A glutamine on an exposed strand sat at the heart of this binding site, with loops from both antibody chains gathered around it. The target was a heavy metal-associated domain-containing protein from Comamonadaceae, and the binder was an antibody Fv.

Target sequence: MKSVILKVEGMSCNGCAERIRAGVVAQPGVQNANVSFDQGQARVLYDQQATDESRLVDAVEKLGFRVVSRTAL

Starting binder: VH: QVQLVQSGAEVKKPGSSVKVSCKASGGSFRNSIISWVRQAPGQGLEWMGGIYPGLDMANYAQKFQGRVTITADESTSTAYMELSSLRSEDTAVYYCARWVFTPGIKALLYWGRGTLVTVSS VL: DIQMTQSPSTLSASVGDRVTITCRASEGIINYLAWYQQKPGKAPKLLIYKATNLQSGVPSRFSGSRSGTEFTLTISSLQPDDFATYYCQQFLYQPYTFGGGTKVEIK

This is the structural model for those sequences.
Amino acid sequence: MKSVILKVEGMSCNGCAERIRAGVVAQPGVQNANVSFDQGQARVLYDQQATDESRLVDAVEKLGFRVVSRTAL
Amino acid sequence: QVQLVQSGAEVKKPGSSVKVSCKASGGSFRNSIISWVRQAPGQGLEWMGGIYPGLDMANYAQKFQGRVTITADESTSTAYMELSSLRSEDTAVYYCARWVFTPGIKALLYWGRGTLVTVSS
Amino acid sequence: DIQMTQSPSTLSASVGDRVTITCRASEGIINYLAWYQQKPGKAPKLLIYKATNLQSGVPSRFSGSRSGTEFTLTISSLQPDDFATYYCQQFLYQPYTFGGGTKVEIK
């Protein structure tokens, strides 16, 4: 299991945060996602054998948001 | 040496809440996932959600979203599951179980004995 | 949600029989499947993890296999201790769904 923080631009409301959370949790191997509208961040706990940071970034960006940085925890 | 000790059986009325505890001993509480699984009488197993205490990150099956809260207290190595707005169909045995990262076992290896929650008028 | 279709729901067998239990996933789950044994009044016990790996302390008469989205638990020669209910669980996609269970009864 690994954790990553994705810094996300383009969230305009709490509804955007829930869309991101739902889309990320739907990815294979994602244990949990916590998305903060106020901080513009998504915290993701995932199985590195099933997915990786790049695929998580792609999932967020396909929803119409921009990932501007990522920090491994 | 890993043990999960759950709180005792409870009888509740519809509309109330229940909070079940799961005290872990052995291993690292911070670096494990404590999951909650329930089983109605004569029925199968149902995954409810879990928590990673190291980052205080809980997640829930969507079926229970809004009614279940899973928390952890690192000072006592205890996880909690609270289920609100109880209905008769919530009558079940509630298990806590530990997801093991290392040595790469991707399954619920350690289980509590279960806590019977009976919801009746 | 991933549906885990487990069959049969009930199985009658004699000591010494070869027993086969099947779980089929509604979508690909790779090898993210576990098998559990549960006896009445007891918590489930892990038998097989990652579809094919025997958990420490589990008798070698238990084995797991995978063909695509179909997973099989086999007991090569049923023993008296093996009369129980068996469940599969997938853990690739949340919610981590279980199969409906297979009760193995004495014939």
């Amino acid at each position: 299991m690994k954790s990553v923080i994705l810094k996300v631009e383009g969230m305009s409301c709490n509804g955007c945060a829930e869309r991101i959370r739902a889309g990320v949790v739907a990815q294979p191997g994602v244990q949990n996602a916590n998305v903060s509208f106020d901080q513009g961040q998504a915290r993701v706990l995932y199985d590195q054998q099933a997915t990786d940071e790049s695929r998580l970034v792609d999932a967020v960006e396909k929803l119409g948001f921009r990932v501007v940085s990522r920090t491994a925890l | 040496q890993v043990q999960l000790v759950q709180s005792g059986a409870e009888v509740k009325k519809p509309g109330s809440s229940v909070k079940v505890s799961c005290k872990a001993s052995g291993g690292s509480f911070r670096n494990s996932i404590i999951s909650w699984v329930r089983q109605a009488p004569g029925q199968g197993l149902e995954w409810m959600g879990g928590i990673y205490p190291g980052l205080d990150m809980a997640n829930y099956a969507q079926k229970f979203q809004g009614r279940v809260t899973i928390t952890a207290d690192e000072s006592t190595s205890t996880a909690y599951m609270e289920l609100s707005s109880l209905r008769s169909e919530d009558t079940a045995v509630y298990y806590c179980a530990r997801w093991v990262f290392t040595p790469g076992i991707k399954a619920l290896l350690y289980w509590g004995r279960g806590t019977l929650v009976t919801v009746s008028s | 949600d991933i549906q885990m279709t487990q069959s049969p729901s009930t199985l009658s067998a004699s000591v010494g029989d070869r027993v086969t239990i099947t779980c089929r996933a509604s979508e690909g789950i790779i090898n993210y499947l576990a098998w559990y044994q549960q006896k009445p009044g007891k918590a489930p016990k892990l038998l097989i993890y990652k579809a094919t790996n025997l958990q420490s302390g589990v008798p070698s008469r238990f084995s797991g296999s995978r063909s695509g989205t179909e997973f099989t638990l086999t007991i090569s020669s049923l023993q008296p201790d093996d009369f129980a209910t068996y469940y599969c669980q997938q853990f690739l996609y949340q919610p981590y769904t279980f199969g409906g269970g297979t009760k193995v009864e004495i014939k």

All structures and effects of sequence changes were inferred from computed predictions, not measured. Numbering runs sequentially along each chain, not by an antibody convention.

That glutamine, target Q31, initially met heavy-chain I33 and N59 and light-chain Q94 and Y96. The heavy chain also covered neighbouring target strands, while the light chain lay along the target's loops around P28 and D47. Each candidate was compared with the parent, the best design up to that point.

## Candidate 1: heavy-chain M57D

Heavy-chain M57, in CDR-H2, rested against target N32 and R43. Once M57D was introduced, predicted binding was neither tighter nor weaker, and the parent stayed. The aspartate touched target A33 and N34 and hydrogen-bonded through its backbone to N32, perhaps offsetting the lost packing.

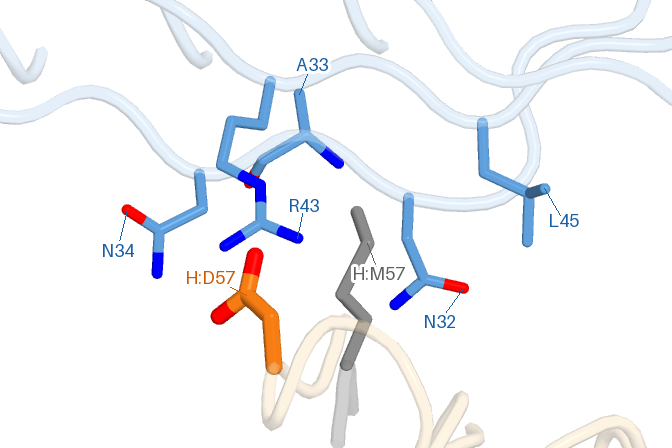
Heavy-chain M57D near target N32, N34 and R43, with the old side chain gray, the new one orange and target residues blue. Only one of the repeated predictions is pictured each time, with dashes for its possible hydrogen bonds; the discussion ignores those that don't recur across predictions.

## Candidate 2: light-chain Y32E/L92I

Light-chain Y32, in CDR-L1, hydrogen-bonded to target D47 and lay against D47 and A50. Light-chain L92, in CDR-L3, leaned on target P28 and paired backbones with G29. The variant showed a large loss of predicted affinity and had no reliable pose. Glutamate may have repelled D47, but either swap could have been responsible.

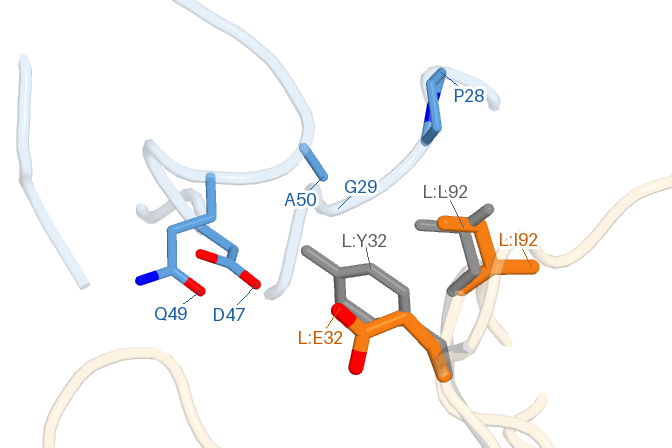
Light-chain Y32E/L92I on the parent's pose, beside target P28, G29 and D47.

## Candidate 3: light-chain Y32I

Light-chain Y32, the partner of target D47 and A50, was next changed alone. The parent was predicted to be much the better binder. The variant could not be placed confidently, plausibly because isoleucine lacks both the ring and a hydrogen-bonding group.

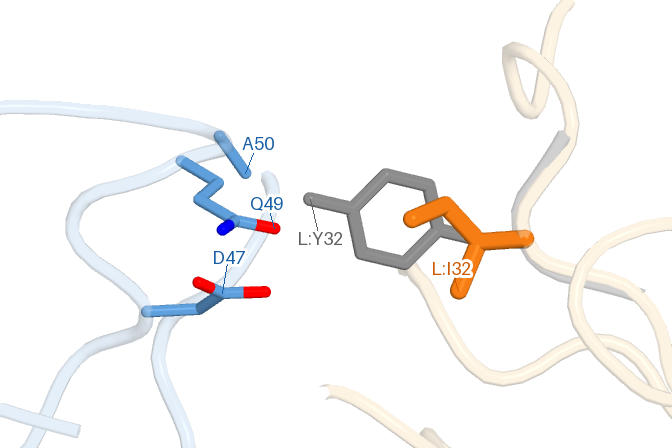
Light-chain Y32I on the parent's pose, beside target D47, Q49 and A50.

## Candidate 4: heavy-chain Y52F

Heavy-chain Y52, in CDR-H2, lay against target L45. With Y52F, modelled binding was about the same, and the parent stayed. Phenylalanine kept this hydrophobic contact, suggesting that the hydroxyl was dispensable.

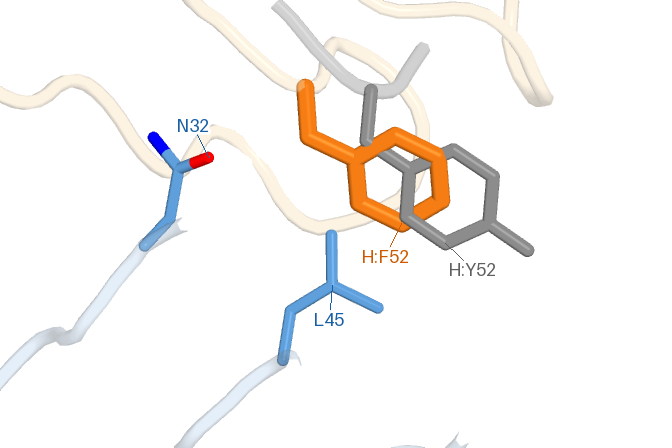
Heavy-chain Y52F beside target N32 and L45.

## Candidate 5: heavy-chain N59S, light-chain L92F

Heavy-chain N59 touched target N32 and hydrogen-bonded to the Q31 backbone, while light-chain L92 met target P28 and G29. Predicted affinity fell sharply, and no dependable pose emerged. Serine may have been too short or phenylalanine too bulky.

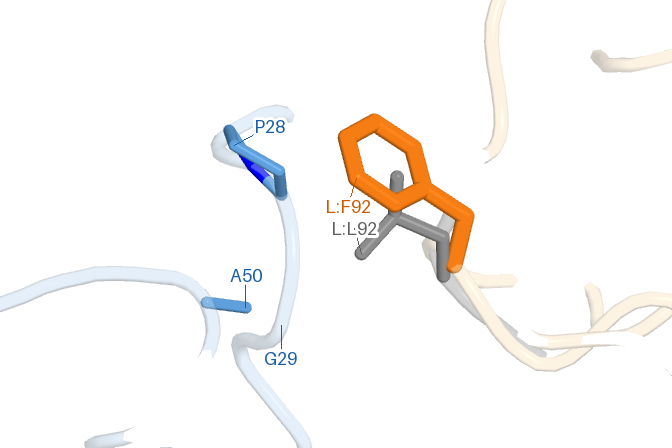
Light-chain L92F on the parent's pose, near target P28, G29 and A50.

## Candidate 6: heavy-chain F101M, light-chain Y32H/Y96F

Heavy-chain F101, in CDR-H3, covered target M1. Light-chain Y32 and Y96 hydrogen-bonded to target D47 and Q31, respectively. The candidate matched the parent in predicted binding and was not kept. Methionine reached target M1 and D47, histidine only grazed D47 and A50, and phenylalanine still touched Q31. Both tyrosine hydrogen bonds vanished, though a new one from heavy-chain N59 to target N32 may have compensated.

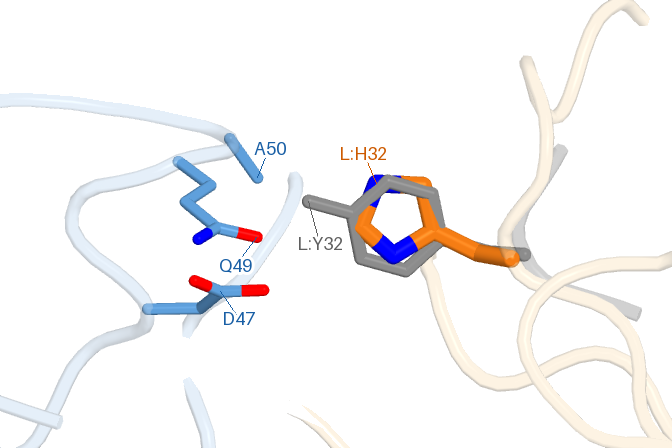
Light-chain Y32H near target D47, Q49 and A50.

## Candidate 7: heavy-chain L55V/K106L, light-chain Y96D

Heavy-chain L55 brushed target S3, R43 and L73. Heavy-chain K106 formed a salt bridge with target D47 and a hydrogen bond with Q49, and light-chain Y96 held target Q31. Together, the swaps weakened predicted binding and left the pose uncertain. Losing the positive charge or the ring could each explain this.

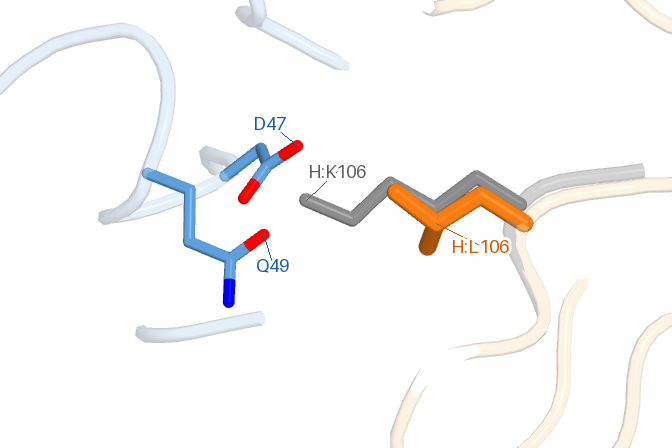
Heavy-chain K106L on the parent's pose, beside target D47 and Q49.

## Candidate 8: heavy-chain Y52F, light-chain I30R

Heavy-chain Y52 rested on target L45, while light-chain I30, in CDR-L1, had no lasting target contact. The pair brought a gain in predicted affinity and became the parent. Arginine reached target A50 and hydrogen-bonded to its backbone, despite the like charge of target R55 nearby. Since Y52F alone had been neutral, I30R was the likelier contributor.

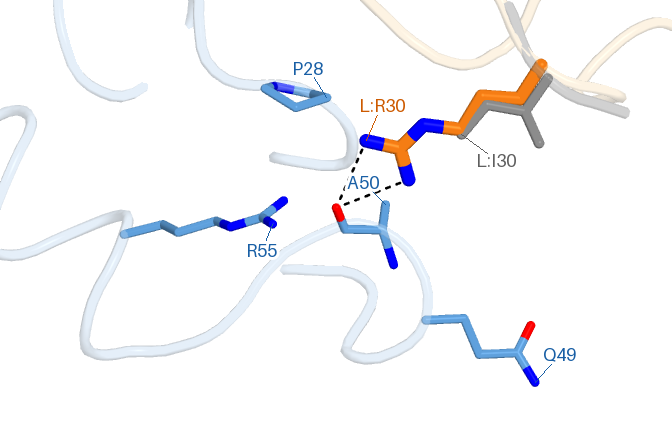
Light-chain I30R near target Q49, A50 and R55.

## Candidate 9: heavy-chain F52W, light-chain Y93R

Heavy-chain F52 touched target L45, and light-chain Y93 lay across target Q27 and P28. The parent was expected to bind far better. The variant lacked a trustworthy pose; tryptophan may have crowded L45, or arginine may have replaced the ring against proline poorly.

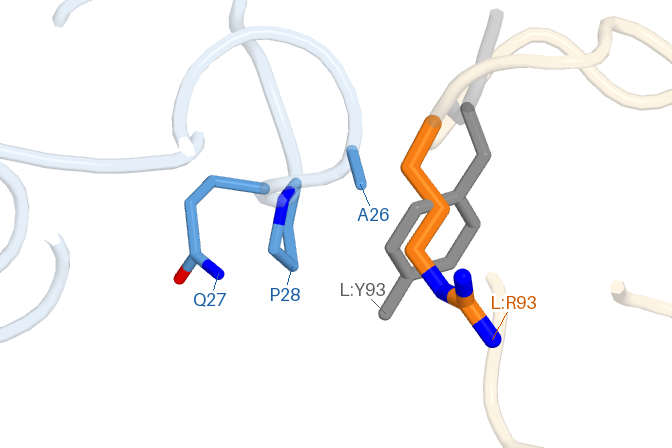
Light-chain Y93R beside target A26, Q27 and P28.

## Candidate 10: light-chain R30S

Light-chain R30 touched target A50 and hydrogen-bonded to its backbone. Once R30S was introduced, the binder was predicted to be weaker. Serine, like the original isoleucine, made no stable contact, which suggested that this position needed both length and a hydrogen-bond donor.

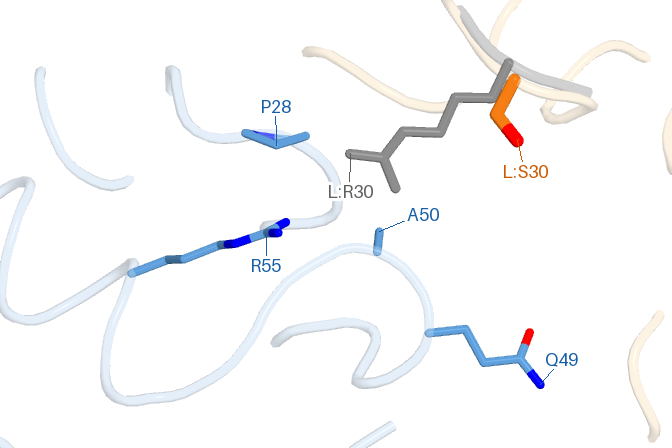
Light-chain R30S near target Q49, A50 and R55.

## Candidate 11: heavy-chain W99L

In this parent, heavy-chain W99, in CDR-H3, pressed against target Q31. W99L raised predicted affinity and was carried forward. Leucine scarcely reached Q31; elsewhere, heavy-chain L55 gained packing against target R43 and light-chain Y32 lost its packing against D47. These contacts did not clearly explain the gain, though less bulk may have eased the fit.

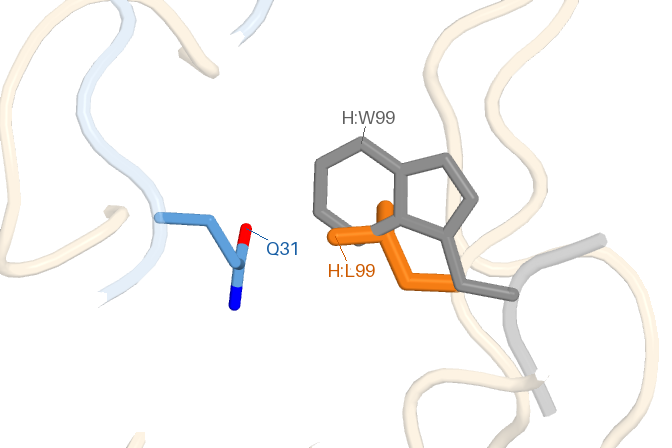
Heavy-chain W99L beside target Q31.

## Candidate 12: light-chain L92F

Light-chain L92 still leaned on target P28 and paired backbones with G29. The parent was by far the better predicted binder. Phenylalanine kept both contacts and added target A50, but heavy-chain K106 lost its salt bridge to target D47, and heavy-chain A58 its backbone bond to target N32. The ring probably shifted the interface, at a cost that new hydrogen bonds elsewhere did not repay.

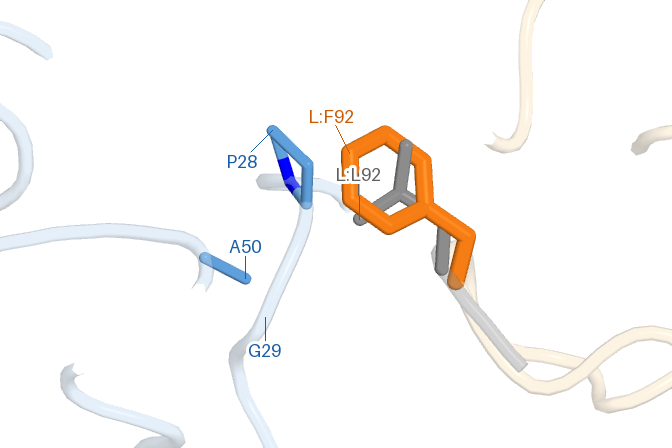
Light-chain L92F beside target P28, G29 and A50.

## Candidate 13: heavy-chain I33L/F101I, light-chain Y93R

Heavy-chain I33, in CDR-H1, touched target Q31, heavy-chain F101 met target M1 and D47, and light-chain Y93 covered target Q27 and P28. With these swaps, modelled binding became much weaker and the pose unreliable. Y93R had now appeared in two large losses, making it a suspect, although it was never tested alone.

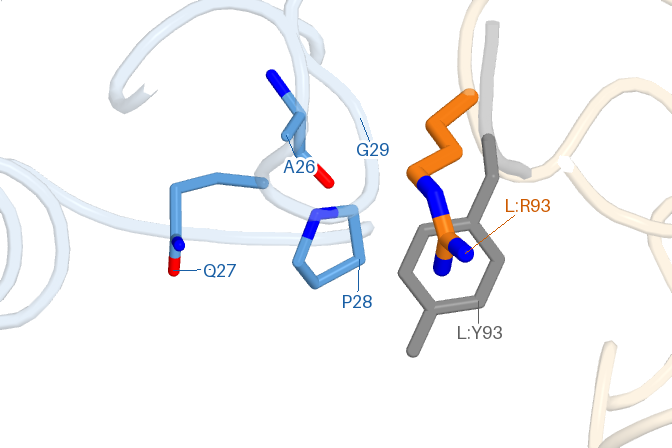
Light-chain Y93R on the parent's pose, along target A26, Q27, P28 and G29.

## Candidate 14: heavy-chain S32I/I33A, light-chain Q94L

Heavy-chain S32 had no regular target partner, heavy-chain I33 touched target Q31, and light-chain Q94 hydrogen-bonded to the backbone of target V30 and Q31. Predicted affinity held level, so the parent stayed. Neither new heavy-chain residue engaged the target, but the leucine nestled against target V25 and Q31, possibly balancing the lost contacts.

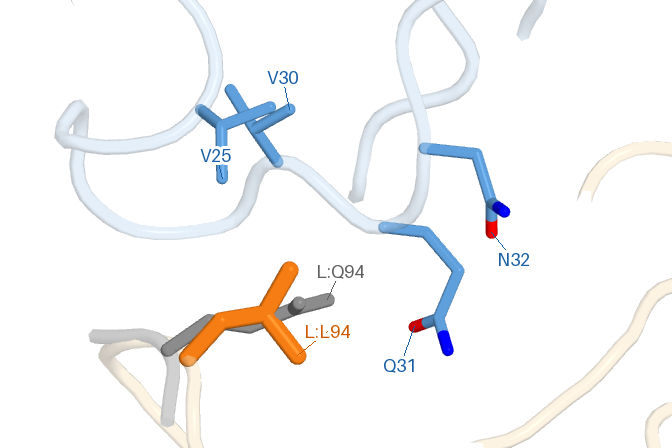
Light-chain Q94L near target V25, V30 and Q31.

## Candidate 15: heavy-chain A58E/F101W, light-chain Y32L

Heavy-chain A58 made a backbone hydrogen bond to target N32, and heavy-chain F101 met target M1 and D47. Light-chain Y32 hydrogen-bonded to target D47 and touched A50. The parent far outperformed this candidate in predicted binding. No convincing pose was found. Y32L echoed the earlier Y32I, but the added charge or bulk could also have hurt.

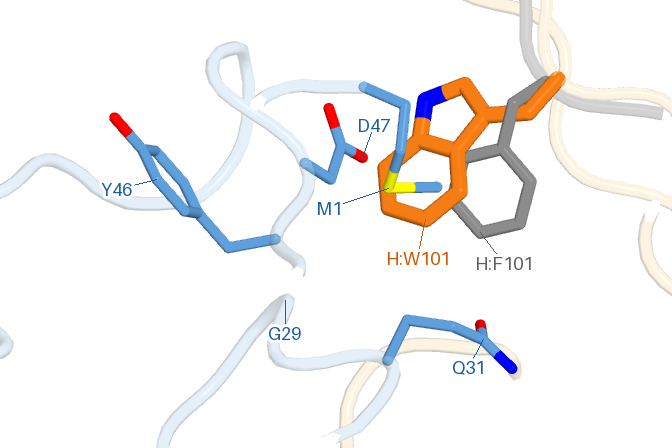
Heavy-chain F101W on the parent's pose, near target M1, Q31 and D47.

## Candidate 16: heavy-chain F101V

Heavy-chain F101 lay against target M1 and D47. Once F101V was introduced, predicted binding became much tighter, and this design became the parent. Valine kept only the M1 contact, while heavy-chain K106 now packed against target D47 and heavy-chain N59 bonded to the target Q31 backbone. The smaller residue may have made room for the lysine. The earlier methionine and isoleucine variants carried other swaps, so they could not confirm a size trend.

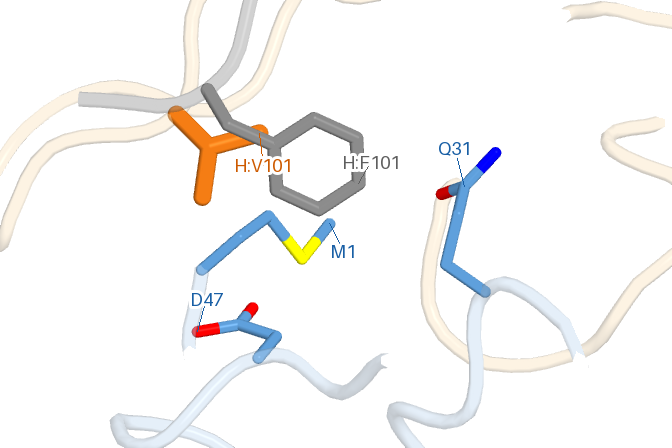
Heavy-chain F101V near target M1, Q31 and D47.

## Candidate 17: heavy-chain G104R/I105R, light-chain Q94T

Heavy-chain G104 and I105, in CDR-H3, made no persistent target contact, and light-chain Q94 hydrogen-bonded to the target Q31 backbone. The variant gained predicted affinity and replaced the parent. Threonine traded that bond for packing against Q31, while neither arginine settled on the target. The contacts left the gain unexplained, and no single swap could be credited.

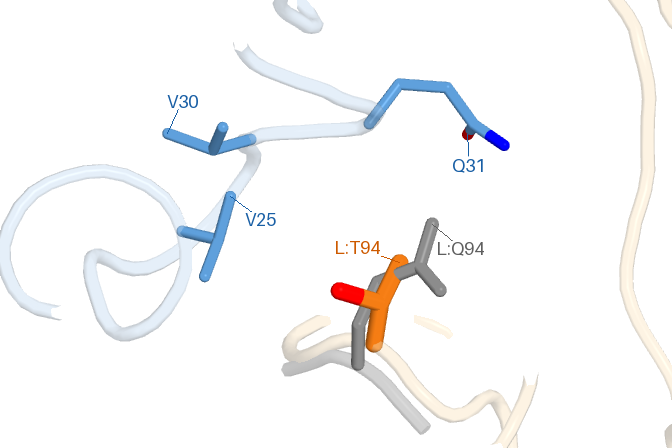
Light-chain Q94T near target V25, V30 and Q31.

## Candidate 18: heavy-chain K106R

Heavy-chain K106 packed against target D47 and formed a salt bridge with it. The parent was predicted to bind much better. Arginine kept both interactions, but light-chain Y32 lost a hydrogen bond to the target A50 backbone. The broader charged tip may have disturbed the fit, though the contacts hardly accounted for so large a drop.

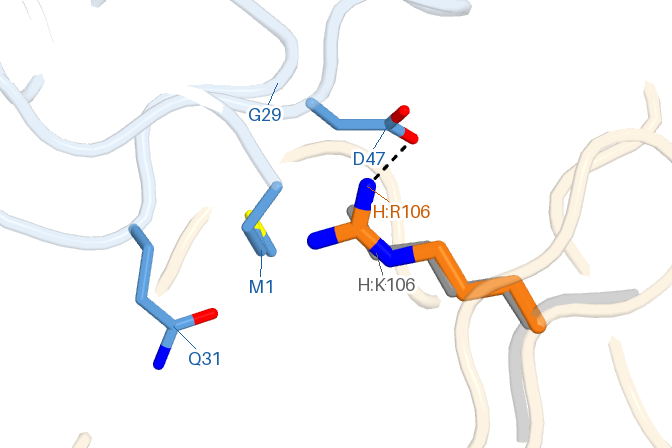
Heavy-chain K106R near target M1, Q31 and D47.

## What the predictions favored

Candidate 17 was the best overall, with a confidently modelled interface and far stronger predicted binding than the start. It carried heavy-chain Y52F/W99L/F101V/G104R/I105R and light-chain I30R/Q94T.

Final binder: VH: QVQLVQSGAEVKKPGSSVKVSCKASGGSFRNSIISWVRQAPGQGLEWMGGIFPGLDMANYAQKFQGRVTITADESTSTAYMELSSLRSEDTAVYYCARLVVTPRRKALLYWGRGTLVTVSS VL: DIQMTQSPSTLSASVGDRVTITCRASEGIRNYLAWYQQKPGKAPKLLIYKATNLQSGVPSRFSGSRSGTEFTLTISSLQPDDFATYYCQQFLYTPYTFGGGTKVEIK

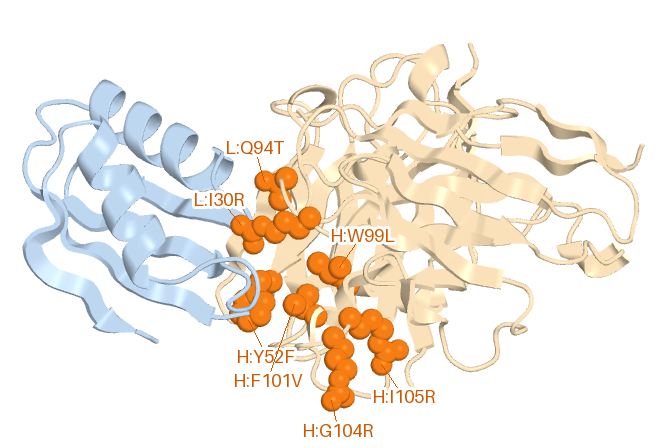
The final complex, with the target pale blue, the binder pale orange and side chains that differ from the start as orange spheres.

Around target Q31, the predictions favored hydrogen bonds from heavy-chain N59 and light-chain Y96, packing from heavy-chain I33 and light-chain T94, and some tolerance for change. Heavy-chain F52 and M57 covered target L45 and the neighbouring strand. Smaller aliphatic residues, leucine and valine, did better than the original aromatics at heavy-chain 99 and 101.

The target's loops were more exacting. D47 was best served by lysine at heavy-chain 106, and the Q49–A50 backbone by hydrogen-bond donors, arginine and tyrosine, at light-chain 30 and 32. P28 suited leucine at light-chain 92 beside tyrosine at 93.

The predictions argued against arginine at heavy-chain 106 and, on the light chain, against serine at 30, isoleucine at 32 and phenylalanine at 92. Less certainly, they also disfavored glutamate or leucine at light-chain 32 and arginine at light-chain 93.